# A nanobody against archaeal translation initiation factor 1A

The target is the S1-like domain of translation initiation factor 1A from Pyrococcus abyssi. The site combines a largely hydrophobic patch of strands with neighbouring loops, one of them acidic.

Target sequence: EVIRVPLPEGNQLFGVVEQALGAGWMDVRCEDGKIRRCRIPGKLRRRVWIRVGDLVIVQPWPVQSDKRGDIVYRYT

Starting binder, a nanobody of 124 residues: EVQLVESGGGLVQPGGSLRLSCAASGFIFSIYFMGWFRQAPGQEREFVALIIVSVGPADYSDSAKGRFTISRDNAKNTVYLQMNSLKPEDTGVYFCAAAVGVYGVRGPSGYDYWGQGTQVTVSS

Computed backbone of the complex, before any changes:
């Protein structure tokens, strides 16, 4: 409560960006050991520059949740 | 090449407090997380607390919540564990650990660097 930085909630995971794939997609190595191809939603992409090595929060997709997700936050 | 040195352990009565310190040195730029673990005799190391180095506290074990606080002094590259309301079951060797990745970060297998440990004994 003292800290107001977002943390993974529900089934969200910490991840580290491993590779930029272009067109708003990245491979992210997640805390569960899985690499997910993650979309950077347009509103986030316009506000922040996400690079290889960044720590992120990943929201797995409801379908193909082991393989796909959205990046929902980038830590600085 | 990260070196971690714990200090602040000791003997304390039930209900007492201790503050553990973990000084980090070397190539610390790649560290995403630091954590505290503890090990009682004959037991495996168990997770206590986790901090995101650039941000702040991220998680606590159920046994630590409400009693322990992890914190960091960025200027000194030092992580602390403030332990209040100590109980005999908190007895063990407390280890500081550092992780360069996210895999398994809530358990000991996710940590790449470890300190030598500091003994905490809670006894009446």

All structures and binding outcomes here are computed predictions, and none has been measured. Numbering runs sequentially along each chain and follows no antibody scheme. Residues belong to the binder unless marked as the target's, and each mutant is made from the running best.

## The CDR3 loop

Y103 rests against target D32 and G33. What consequence does Y103F have for binding?

Predicted binding is about unchanged, so the starting design remains the running best. F103 touches the same residues, which suggests that the ring makes the contact and the hydroxyl adds little.

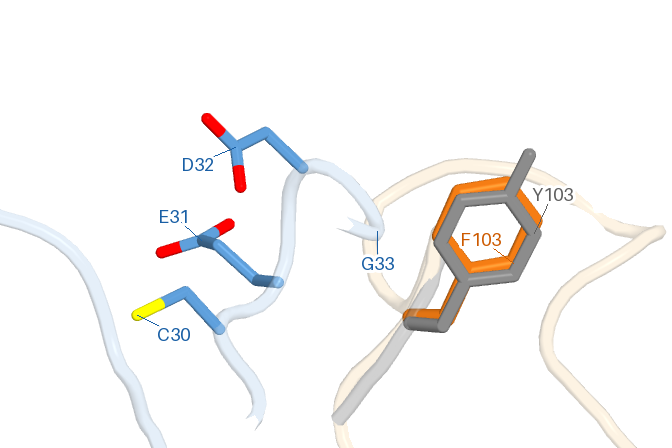
Y103F beside target D32 and G33, with the old side chain gray, the new one orange and target residues blue. Here and below, any dashes link polar atoms that lie close in one sampled model; some don't hold up in repeat predictions, and the text doesn't count them.

V105 has no steady contact with the target. Is V105P a gain or a loss?

It is a predicted gain, and this mutant becomes the running best. P105 lies against target E31. Proline restricts the backbone, so it may favor a useful loop shape in this version of CDR3.

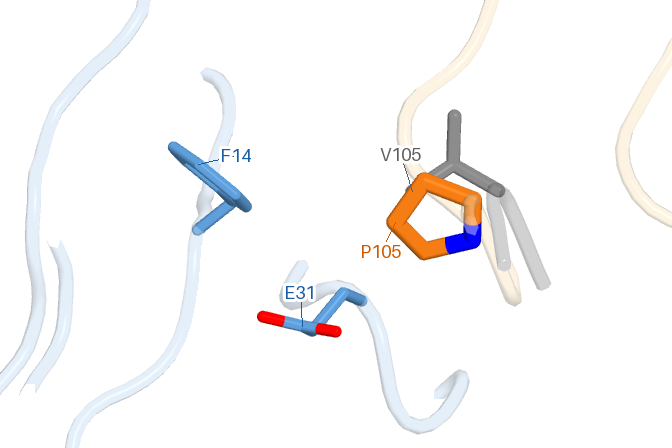
V105P with target F14 and E31.

## CDR2 and the neighbouring loops

In CDR2, V55 touches target V5 and Y75. What would you expect from V55I?

Expect weaker binding, so valine stays. I55 keeps target V5 but loses target Y75, perhaps because the longer side chain fits less well between them.

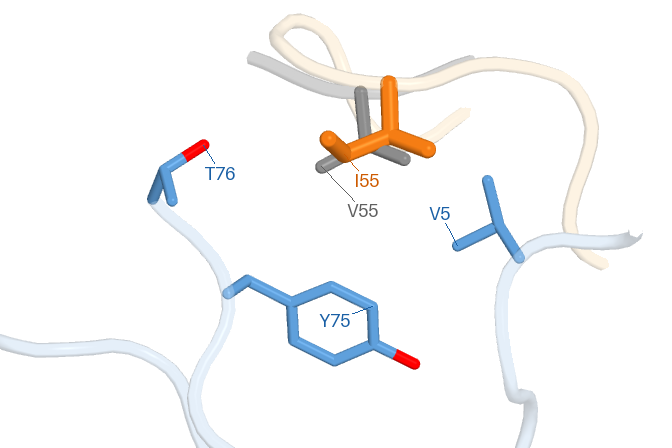
V55I with target V5, Y75 and T76.

P57 in CDR2 grazes target L7. In CDR3, Y103 meets target D32 and G33, and G104 makes a backbone-to-backbone hydrogen bond with target E31. Does P57A/Y103F/G104K bring a binding penalty or a bonus?

The prediction is a bonus, and all three mutations carry forward. A57 touches target V5, while F103 and K104 preserve the earlier contacts. D59 also gains target L7, and P105 gains target F14. Removing proline may let CDR2 settle, and lysine may suit the target's acidic loop, but neither effect is isolated.

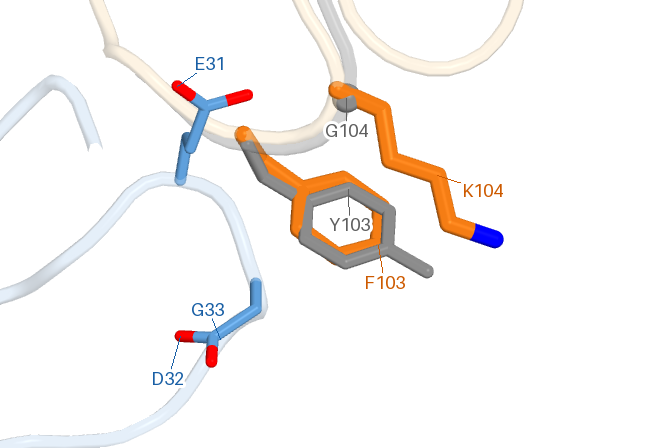
Y103F and G104K with target E31, D32 and G33.

F29 in CDR1 makes no lasting target contact. Can F29S be made without losing binding?

Yes, binding is predicted to hold about steady, though the running best stays as it is. S29 makes no lasting contact either. A57 loses its contact with target V5, apparently at little cost.

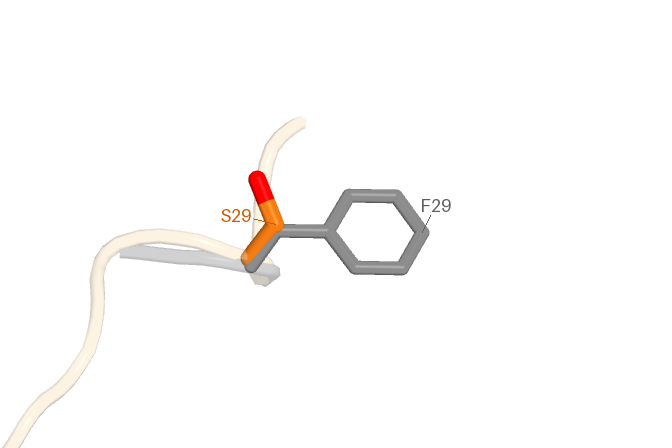
F29S, with no target residue close enough to draw.

S54 hydrogen-bonds to the backbone of target T76, V55 touches target Y75, and F103 meets target D32 and G33. Does S54H/V55L/F103N give better affinity than the running best?

No, predicted affinity is far poorer, and the mutant is dropped. No reliable bound arrangement emerges, so contacts cannot identify the cause. Crowding in CDR2 and loss of the CDR3 ring are both plausible.

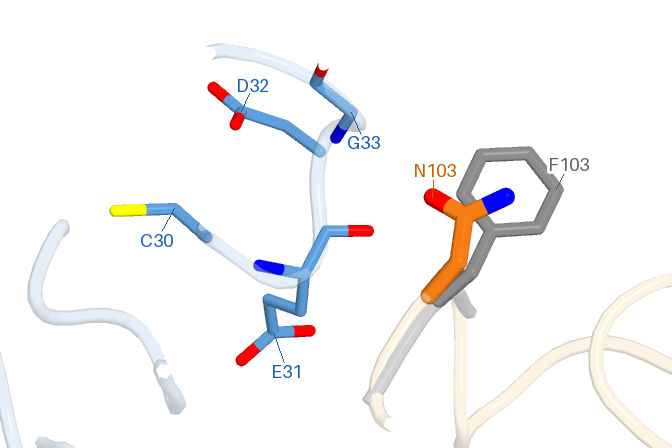
F103N with target C30, E31, D32 and G33.

V55 still leans on target Y75. What does V55P do to binding?

Computed binding hardly changes, and valine is retained. P55 touches both target V5 and Y75. Proline is compact and nonpolar like valine, which may explain why it is tolerated.

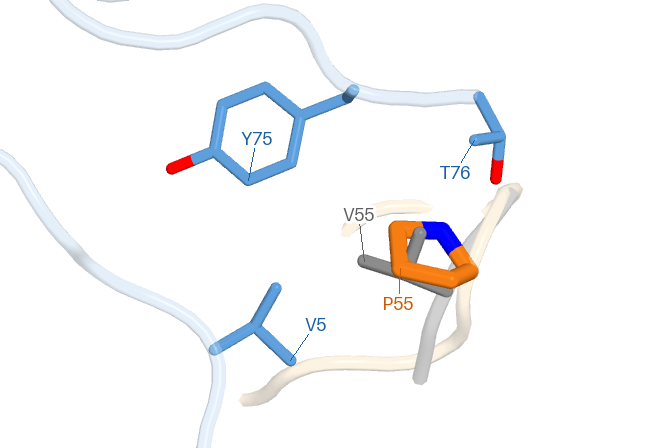
V55P with target V5, Y75 and T76.

## The strand patch and its borders

V102 in CDR3 nestles against target F14, G15, V16 and C30. Would you call V102I a gain or a loss?

It is a large predicted loss and is not kept. I102 holds those contacts and adds target E31. However, Y32 loses its hydrogen bond to the backbone of target G53, and both Y32 and F33 lose target L55. The extra carbon may overfill a snug space and lever CDR1 away.

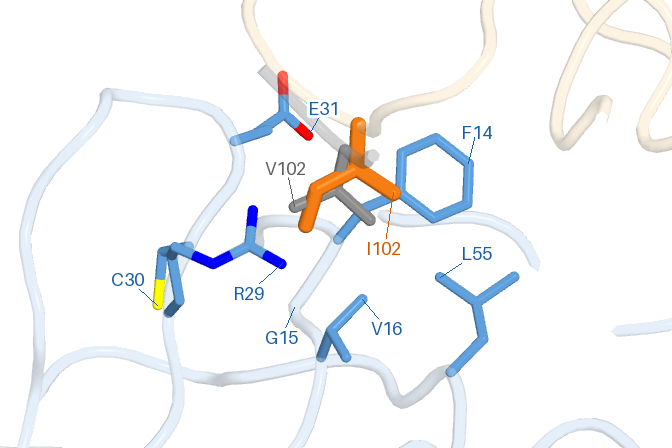
V102I with target F14, G15, V16, C30, E31 and L55.

P105 now touches target F14 and E31. What would you expect from the reversal, P105V?

Expect slightly stronger binding, which makes this the running best. V105 gives up target E31 but keeps target F14, a suitably hydrophobic partner that it lacks in the starting design. The intervening mutations seem to have changed which residue fits best here.

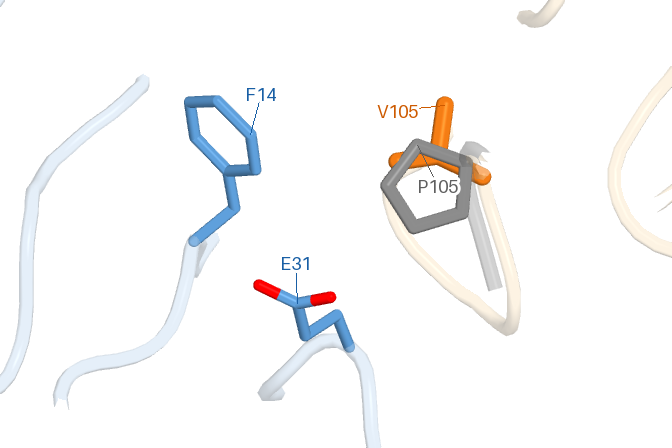
P105V with target F14 and E31.

Back in CDR2, V55 rests on target Y75. Is there a penalty or a bonus from V55K?

There is a predicted penalty, so valine stays. K55 touches target V5, Y75 and T76 and hydrogen-bonds to the last. These added contacts do not explain the decline, though confining a long, charged side chain beside nonpolar groups may cost more than they return.

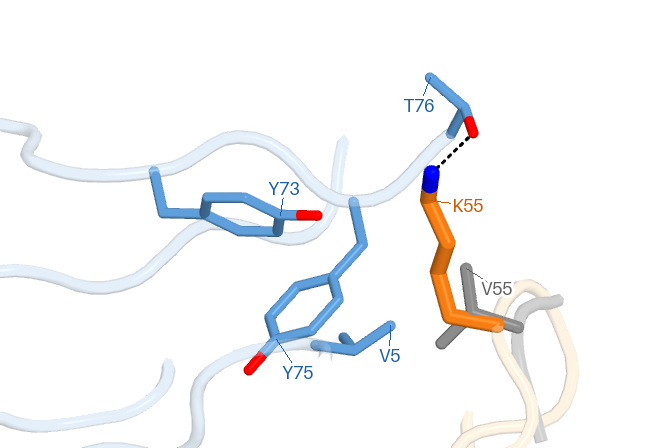
V55K with target V5, Y73, Y75 and T76.

Neither F29 nor S30 in CDR1 has a steady partner on the target. Can F29S/S30R be made without giving up binding?

Yes, predicted binding improves slightly, and both mutations carry forward. Neither new residue finds a steady partner, so contacts leave the gain unexplained. The neutral result for F29S alone points toward R30, but it comes from an earlier running best.

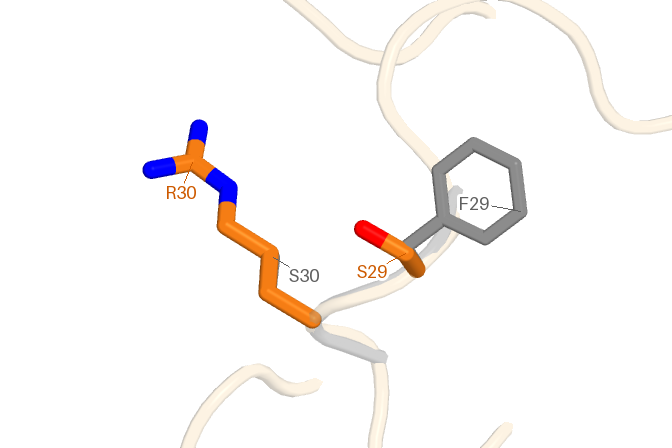
F29S/S30R, with no target residue near enough to draw.

## Around the target's acidic loop

Y32 touches target V16 and L55 and hydrogen-bonds to target G53. V102 sits against target F14, G15, V16, C30 and E31, and R106 in CDR3 forms a salt bridge with target E31. How does the affinity of Y32L/V102H/R106N compare with that of the running best?

Modelled affinity is far poorer, and the mutant is discarded. The binder cannot be placed with confidence. Losing an aromatic ring, enlarging residue 102 and removing a positive charge could each contribute.

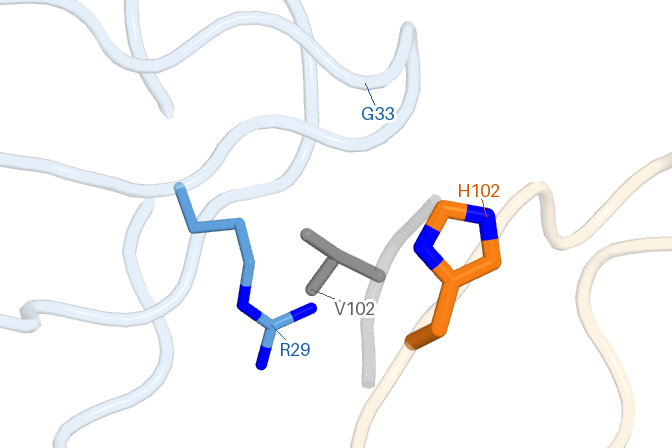
V102H with target R29 and G33, the old binder laid onto the new pose.

R30 has no steady target contact, whereas R106 pairs with target E31. What consequence does R30S/R106K have?

Predicted binding weakens, so both arginines stay. Neither S30 nor K106 holds a target contact. Lysine keeps the charge but may lack the reach and broad hydrogen-bonding tip that the salt bridge needs. Undoing S30R may also account for part of the loss.

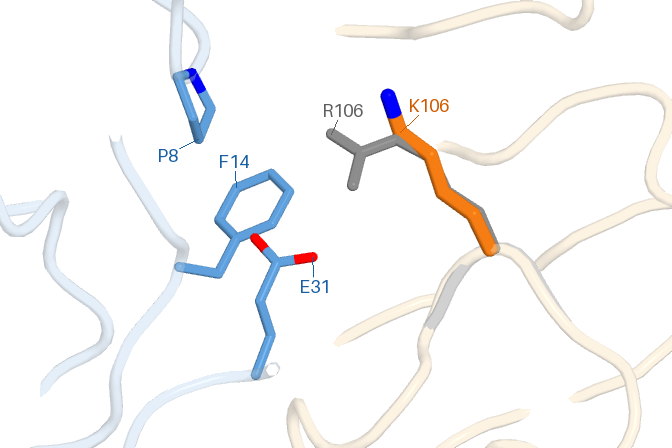
R106K with target P8, F14 and E31.

## Around target F14

In CDR2, I52 lies against target F14 and Y75, A57 against target V5, and D59 against target L7. Is I52E/A57M/D59M a gain or a loss?

It is a large computed loss, and the running best stands. No dependable complex is predicted. A charged glutamate against two aromatic rings is a reasonable suspect, but the methionines may share the blame.

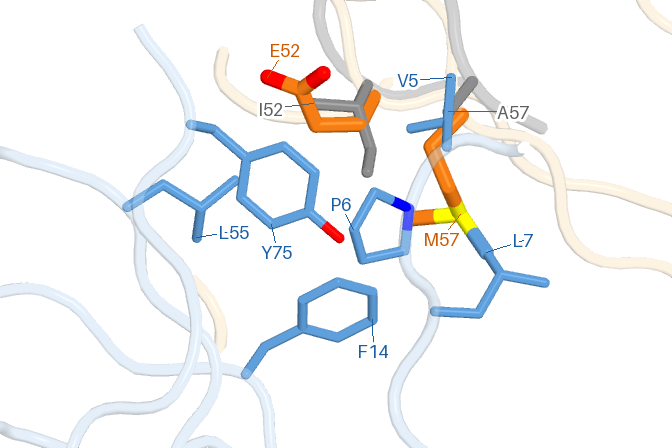
I52E and A57M with target V5, L7, F14, L55 and Y75.

F33 in CDR1 presses against target F14 and L55. What would you expect from F33Y?

Expect much weaker binding, so phenylalanine stays. Y33 has no steady contact, Y32 loses target L55, D59 loses target L7, and S54 loses its hydrogen bond to target T76. I52 gains target L55, and V105 gains packing and a backbone hydrogen bond with target E31, but these do not compensate. The added hydroxyl probably fits poorly on this hydrophobic surface and shifts the whole interface.

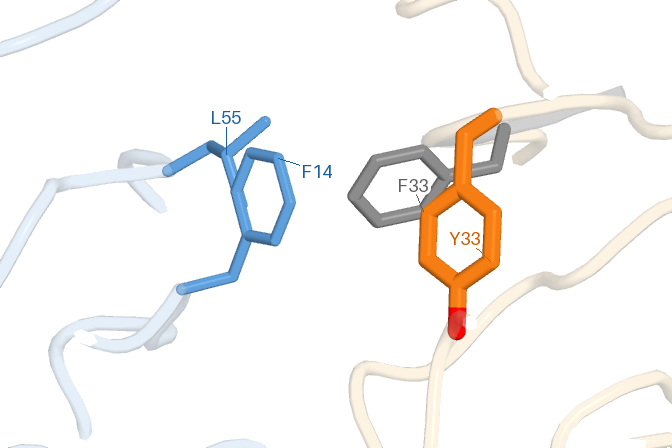
F33Y with target F14 and L55.

F33, I52 and V102 all touch target F14. F33 also meets target L55, I52 meets target Y75, and V102 meets target G15, V16, C30 and E31. Does F33M/I52V/V102Y give better affinity than the running best?

No, predicted affinity is far poorer, and the mutant is set aside. Its placement is too uncertain to read contacts from. Tyrosine may overfill position 102, as isoleucine seems to, while the other two mutations may loosen the packing.

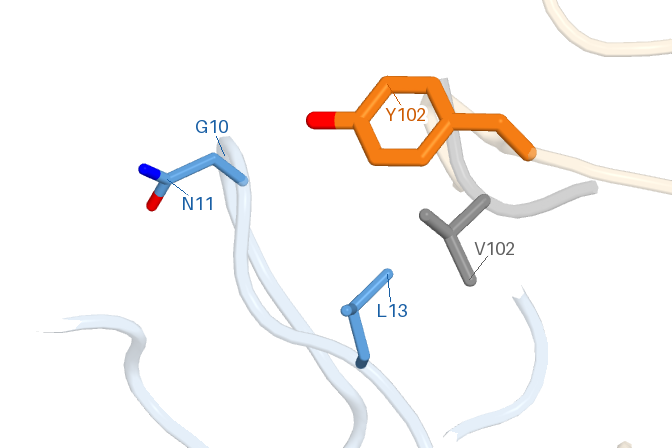
V102Y with target G10, N11 and L13, the old binder laid onto the new pose.

## The whole interface

The overall best design is F29S/S30R/P57A/Y103F/G104K, with position 105 back at valine. It is predicted to bind far better than the start, and its interface is modelled with confidence.

Final sequence: EVQLVESGGGLVQPGGSLRLSCAASGFISRIYFMGWFRQAPGQEREFVALIIVSVGAADYSDSAKGRFTISRDNAKNTVYLQMNSLKPEDTGVYFCAAAVGVFKVRGPSGYDYWGQGTQVTVSS

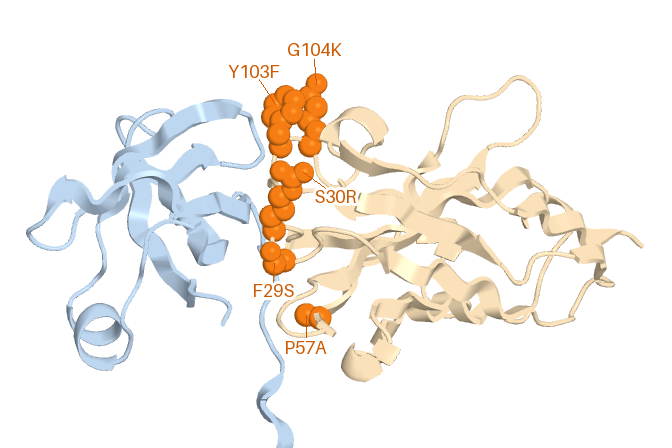
The final complex, with the target pale blue, the binder pale orange and side chains that differ from the start as orange spheres.

The predictions favor a closely fitted hydrophobic centre, with Y32, F33, I52, V102 and V105 covering target F14, V16 and L55. Phenylalanine at 33 and valine at 102 have the clearest support, since one added hydroxyl or carbon sharply weakens predicted binding. Y32 and I52 are changed only alongside other residues, so their requirements are less certain.

At the target's acidic loop, the predictions favor an aromatic ring at 103, a backbone hydrogen bond from 104 and, probably, arginine at 106 to pair with target E31. In CDR2, they favor compact valine or proline at 55, with S54 bonding to target T76 and with A57 and D59 meeting target V5 and L7.

They argue against extra bulk at 102, a hydroxyl on the ring at 33, longer side chains at 55 and, more tentatively, a charge at 52. On this target, a close fit appears to matter more than added contacts.